Engineer: What is the target?

Analyst: Ferrous iron transport protein A from Actinomycetes. The site spans a helix carrying A20, H23, I24 and L25, a strand running through K104 to Q106, and nearby aromatics including W56, W86, Y102 and W108.

Engineer: The target sequence is MAAMTDTSHSDPAAPADRQATEHILGRSLNQTWPAGALPPGTRVTVVPDMNGNGGWQVEFPGTIDAMGAPEPNEHAQALTDELKYWVAFDEPQYDTAGEGPYRKAQIWGRYLKPAGES

The starting minibinder, our first parent, is VNLPAPAPDDDGRPLYAVAVPYDDDDDDGLYNFRIRVSYADDDDGEIVLATFSVSNISAEEAGRIARRAAREVAKNPSLAAALSGLMLHPYPPQ

Computed backbone of the complex, before any changes:
Amino acid sequence: MAAMTDTSHSDPAAPADRQATEHILGRSLNQTWPAGALPPGTRVTVVPDMNGNGGWQVEFPGTIDAMGAPEPNEHAQALTDELKYWVAFDEPQYDTAGEGPYRKAQIWGRYLKPAGES
Amino acid sequence: VNLPAPAPDDDGRPLYAVAVPYDDDDDDGLYNFRIRVSYADDDDGEIVLATFSVSNISAEEAGRIARRAAREVAKNPSLAAALSGLMLHPYPPQ
Repeated sequence: MAAMTDTSHSDPAAPADRQATEHILGRSLNQTWPAGALPPGTRVTVVPDMNGNGGWQVEFPGTIDAMGAPEPNEHAQALTDELKYWVAFDEPQYDTAGEGPYRKAQIWGRYLKPAGES
Repeated sequence: VNLPAPAPDDDGRPLYAVAVPYDDDDDDGLYNFRIRVSYADDDDGEIVLATFSVSNISAEEAGRIARRAAREVAKNPSLAAALSGLMLHPYPPQ
């Protein structure tokens, strides 16, 4: 008796993904969740850059992932106080260079739109 | 079970990782890399265990990450599944 009322998902792979990433990069991922940041489990839409710059060609759904807490975006083009989030994708995605498939990525906060109905 | 569990000792071949740039930055020595971890290449090609990417890093750093990926997957083959499909570091706007 499946219904469309299930609104909660979390990715059980988050601990393994974090461990693998930390091993490969040789450093710990942030685990201190900033106040006001989107919490893990938040449904989002990843959106392409308005000018066609950036990594993604189309909008696609995902979930803020617990593999790591968001980090300050220190890139020169970052928005004020922008965070970078780990996002688990609902479906594999390819970037604008045609590389992939990807199932998780760290994504700038400006490219995340919280789902309006969650 | 005869499922393909990538054991480093199963066929005696060492693991390799290769970092391949795929989206040239125009210069700063920073590139986006696709990293593949596989059994050693042979006449019939390679058996790929994991593929992931790292954006906006130097070739030297990408090489270090690739070599570390090969070592860590050899120690713990379940890491191959966890790494596959990850994009580490965000794609910056151009």

What does A82Y+L83F+P90S do to the binder?

Analyst: Predicted affinity decreases. Like every structure and outcome here, that is a model's estimate, not a measurement. Y82 reaches target A16 and F83 keeps the leucine's contacts, but S90 gives up proline's packing against target K84, Q106 and W108. Binder G85 also loses a backbone hydrogen bond to target K104. No single edit can be blamed.

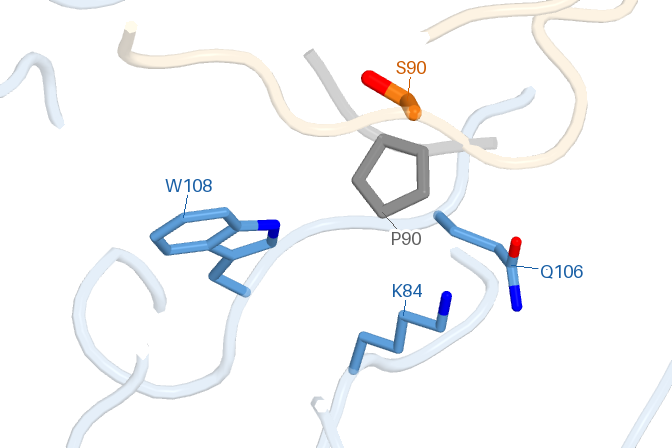
P90S beside target K84, Q106 and W108, with the old side chain gray, the new orange and target residues blue. Each close-up shows one of several predicted models, with close polar atoms joined by dashes; a bond that most other predictions lack is treated as absent in the text.

Engineer: What about R68Q+H89A?

Analyst: Computed binding is about level, so the parent stays. Glutamine, like arginine, hydrogen bonds to the backbone of target H23 and rests against I24, suggesting the charge is dispensable. Position 89 only grazes target Q106 either way.

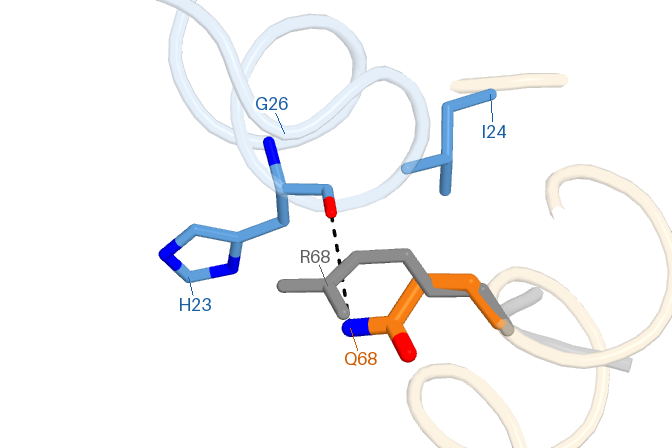
R68Q with target H23, I24 and G26.

Engineer: And M87V+L88M?

Analyst: This variant is predicted to bind more tightly and becomes the parent. V87 loses target W56 but keeps Y102, A105 and the backbone pairing with K104 and Q106. M88 covers target T21, L25 and W86 as leucine did, while binder H89 gains hydrogen bonds to target K84 and Q106. Valine favors strands, which may help the pairing.

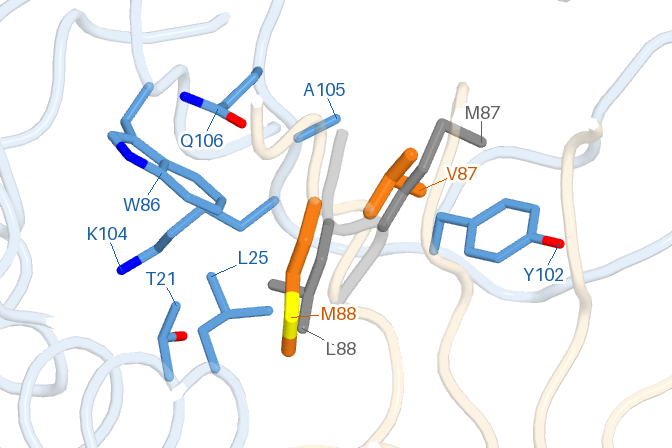
M87V+L88M among target L25, W86, Y102 and A105.

Engineer: How does S53R+A82S fare?

Analyst: Predicted affinity increases, and both edits carry forward. Serine 53 hardly reached target Y102; arginine packs against it, hydrogen bonds to it and forms a salt bridge with D95, plausibly suiting this acidic loop. S82 loses target A16 but retains its backbone bond to R103.

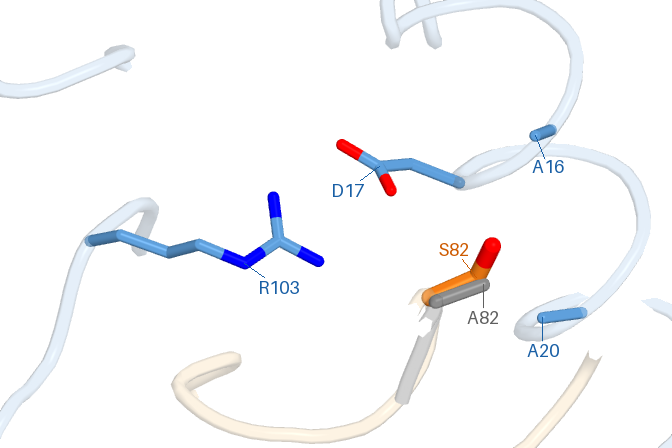
A82S near target A16, A20 and R103.

Engineer: What happens with K75R+H89G+P90G?

Analyst: Computed binding goes up, making this the parent. Helix position 75 has no steady contact before or after. G89 adds a backbone bond to target W108 alongside the one to Q106, while position 90 still makes little contact. The glycines may let the loop settle closer, as binder Y91 gains target W56 and P93 gains Q77.

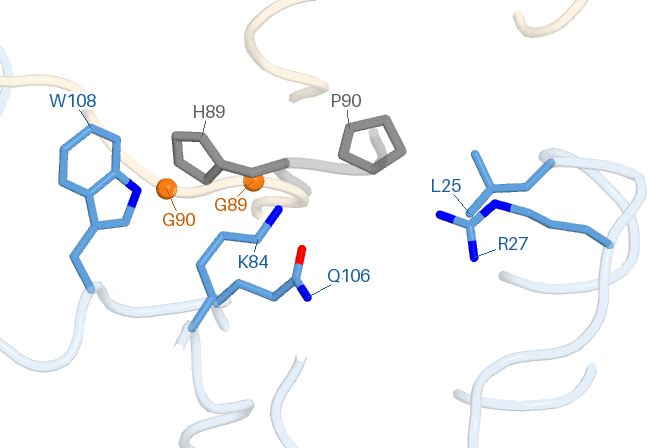
H89G+P90G beside target K84, Q106 and W108.

Engineer: What of R34N+A81L?

Analyst: Predicted affinity holds steady, and neither edit is kept. Asparagine on the binder's second strand drops the salt bridge to target E99, and L81 loses alanine's backbone bond to R103. Both contacts seem expendable.

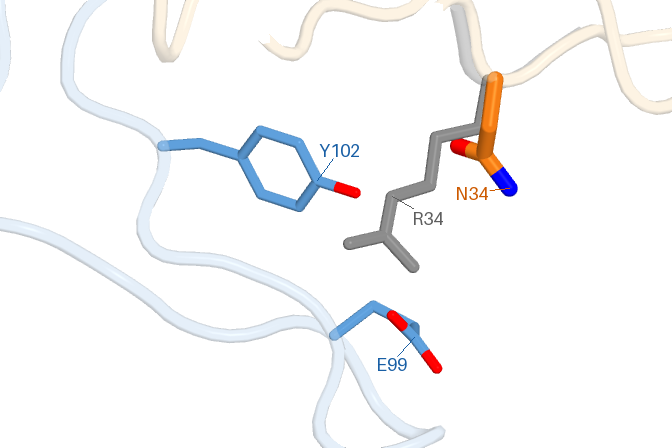
R34N near target E99 and Y102.

Engineer: And R68F+M88Q?

Analyst: It scores about level with the parent, which stays. F68 trades hydrogen bonds to the backbone of target I24 and L25 for packing on H23, still touching I24. Polar Q88 leaves the target helix but keeps W86. New helix contacts from binder V54 and A69 may compensate.

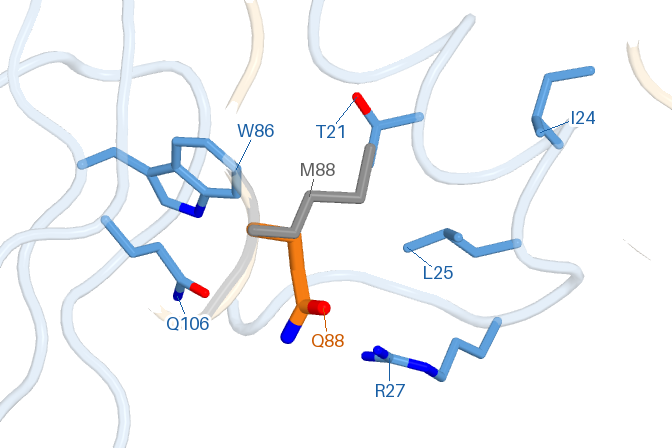
M88Q with target T21, I24, L25 and W86.

Engineer: What does M88I+P93L do?

Analyst: Computed binding is essentially unchanged, so the parent stands. The shorter, branched I88 keeps target T21 and W86 but loses I24 and L25. In the binder's tail, L93 stays against target W108 and exchanges Q77 for H75.

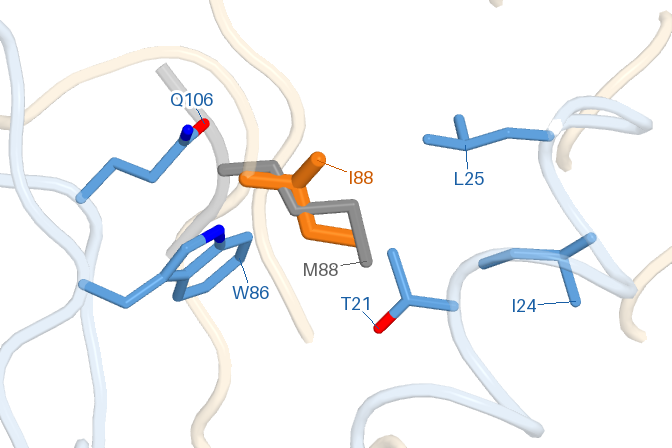
M88I beside target T21, I24, L25 and W86.

Engineer: How about L86F+G89R?

Analyst: The pair is expected to reduce affinity. On the pairing strand, F86 extends beyond target K104 to D17, M67, W86 and R103, so more contact need not help. R89 keeps glycine's backbone bonds but brings positive charge near target K84. Repulsion or crowding could be responsible.

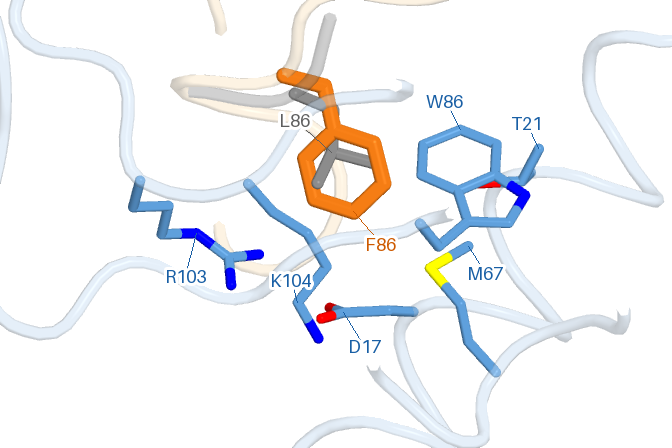
L86F among target D17, M67, W86, R103 and K104.

Engineer: And G85Y+P93Q?

Analyst: It scores below the parent. Y85 lies against target G100 to Y102 but loses glycine's backbone bond to K104, perhaps because a bulky residue disturbs the entry to the strand. Q93 keeps target W108, loses Q77 and hydrogen bonds to Y111.

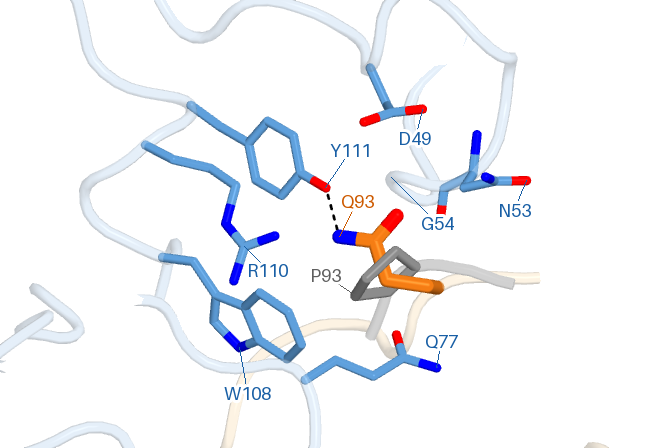
P93Q near target Q77, W108 and Y111.

Engineer: What comes of R34L+Y91F?

Analyst: Predicted affinity barely moves, and the parent remains. L34 abandons target E99, again suggesting that salt bridge is optional. Without its hydroxyl, F91 cannot hydrogen bond to target D95, but the ring still packs against G55, W56 and D95 and adds Y102.

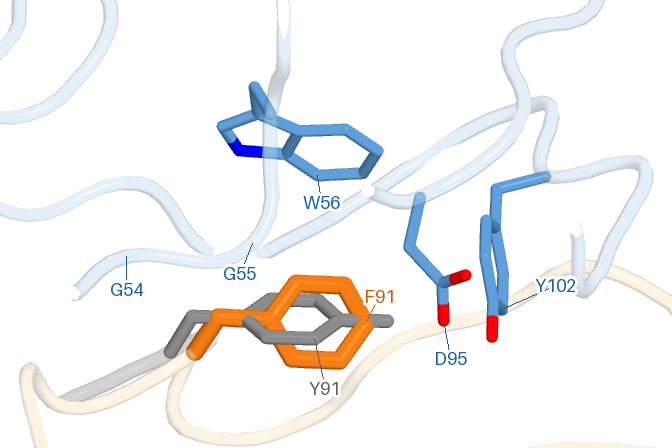
Y91F with target G55, W56, D95 and Y102.

Engineer: And F52S+Y91L?

Analyst: This variant is predicted to bind more weakly. Small, polar S52 on the binder's third strand no longer covers target I24. L91 keeps target G55 and W56 but loses G54 and D95. Either loss of an aromatic ring could matter.

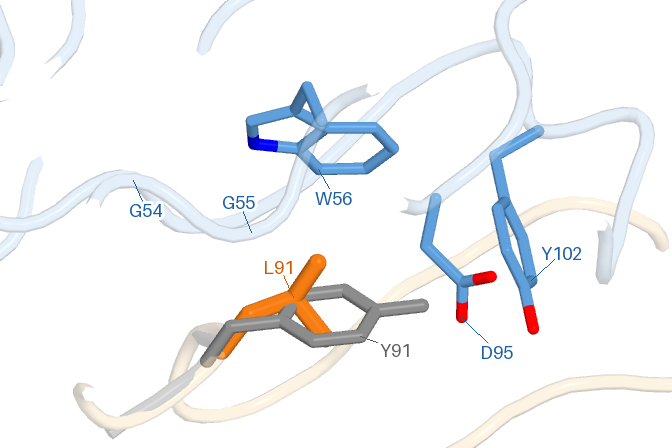
Y91L with target G54, G55, W56 and D95.

Engineer: What about F52I+V87L?

Analyst: Computed binding stays much the same, so neither carries forward. I52 still packs against target I24, and L87 reproduces valine's packing and backbone pairing. Both sites appear to accept another hydrophobic shape.

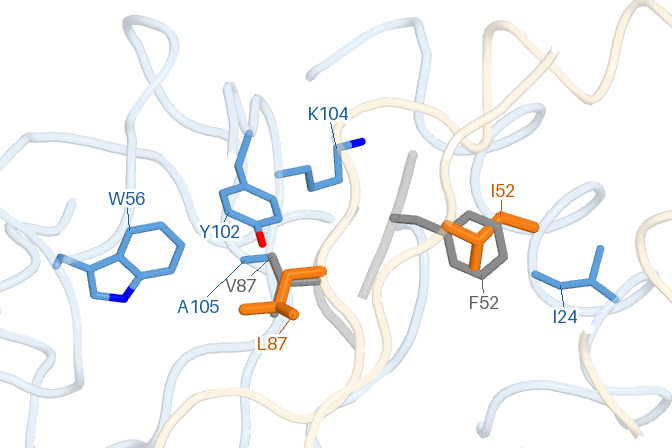
F52I+V87L with target I24, W56, Y102 and A105.

Engineer: How does Y22K+G90F do?

Analyst: Computed binding goes down. Loop residue 22 goes from brushing target D95 to a salt bridge with E99, and F90 gains packing on W108. However, binder G89 loses its backbone bond to target W108, and binder R68 its bonds to the target helix. The ring may displace the loop.

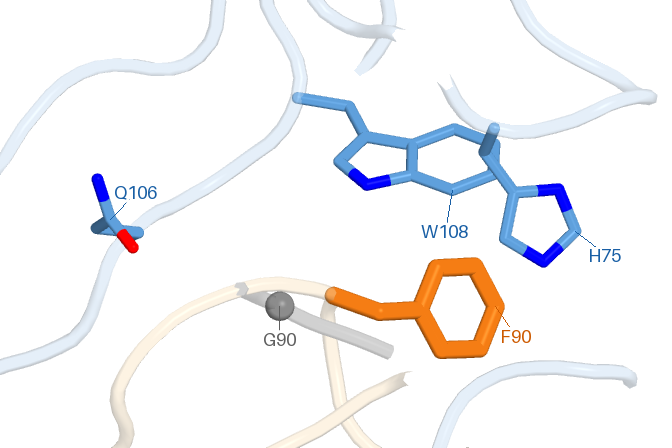
G90F near target H75, Q106 and W108.

Engineer: And F52Y+R68K?

Analyst: Predicted affinity decreases. Y52 scarcely reaches target I24, K68 shifts from I24 and L25 to H23, and binder I65 and M88 also lose helix contacts. Since glutamine and phenylalanine at 68 were tolerated while touching I24, uncovering that residue is a plausible cause.

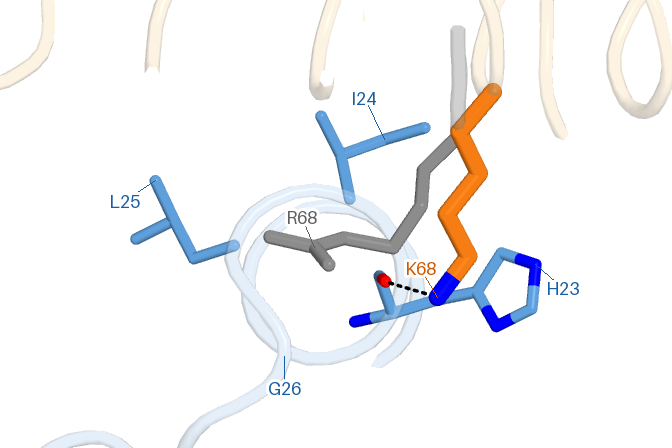
R68K beside target H23, I24 and L25.

Engineer: What does L79S+M88I give?

Analyst: It is expected to enhance affinity and becomes the parent. S79, in the binder's second helix, largely releases target A20, and I88 retains only W86. Those losses don't explain the gain, but binder E72 and R75 now hydrogen bond to target H23. M88I was neutral alongside P93L, which hints at a role for L79S without isolating it.

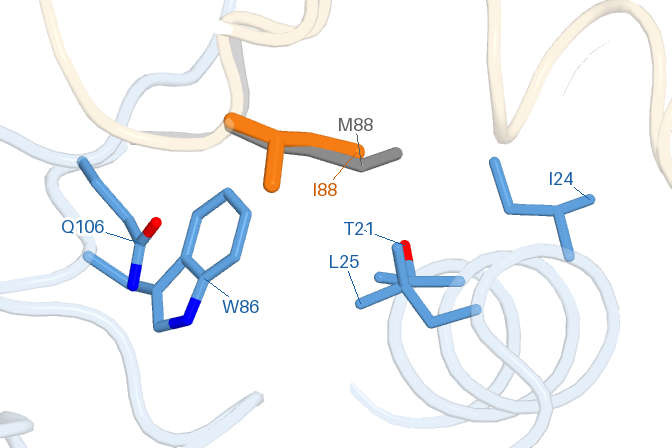
M88I with target T21, I24, L25 and W86.

Engineer: And I65V+R67E+P93L?

Analyst: It scores roughly even with the parent and is not kept. In the binder's first helix, V65 holds target I24 but loses L25, and position 67 has no steady contact with either charge. L93 matches proline's packing on target N53 and W108, though neighboring tail contacts fall away.

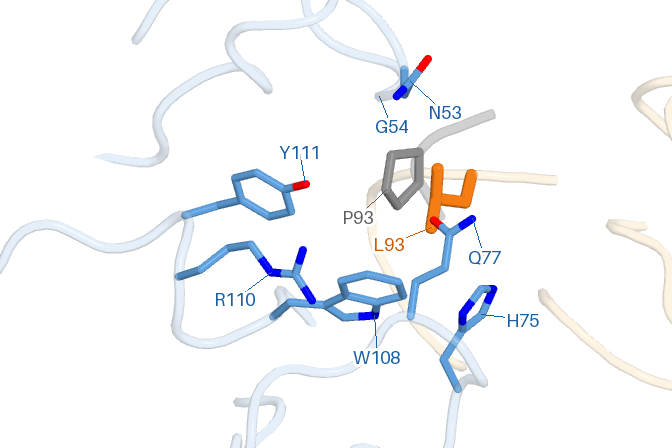
P93L near target N53 and W108.

Engineer: Which design is best overall?

Analyst: The one combining S53R+K75R+L79S+A82S+M87V+L88I+H89G+P90G. It is predicted to bind far more tightly than the start, with a confidently modelled interface.

Its sequence is VNLPAPAPDDDGRPLYAVAVPYDDDDDDGLYNFRIRVSYADDDDGEIVLATFRVSNISAEEAGRIARRAAREVARNPSSAASLSGLVIGGYPPQ

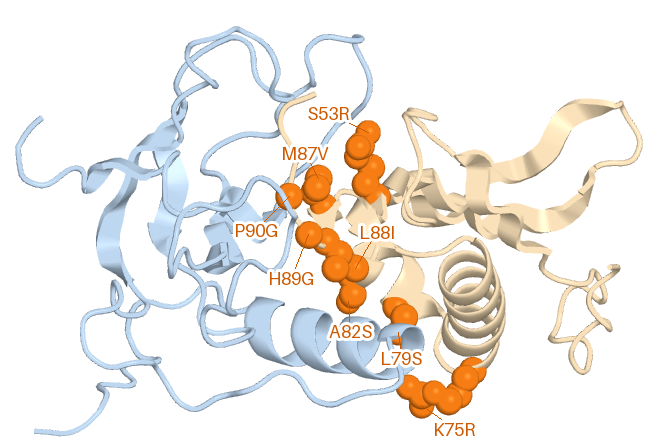
The final complex, target pale blue and binder pale orange, with side chains changed from the start as orange spheres.

Engineer: So what does this target want from a binder?

Analyst: The predictions favor a binder segment, 85 to 89, that bonds backbone to backbone along target R103 to Q106 and on to W108. They favor glycine at 85, 89 and 90 and an aliphatic side chain at 87. Position 88 is permissive, with every residue tried touching target W86.

They also favor covering target I24 with hydrophobic residues at binder 52, 65 and 83, helped by a long side chain at 68. Polar groups at 72 and 75 can engage target H23, while R53 and an aromatic at 91 suit the patch around target W56, D95 and Y102. The salt bridge to target E99 looks optional.

Because edits came in groups, the cautions are inferences: avoid bulky replacements at binder 85, 86 and 90, positive charge beside target K84, and polar substitutions at binder 52.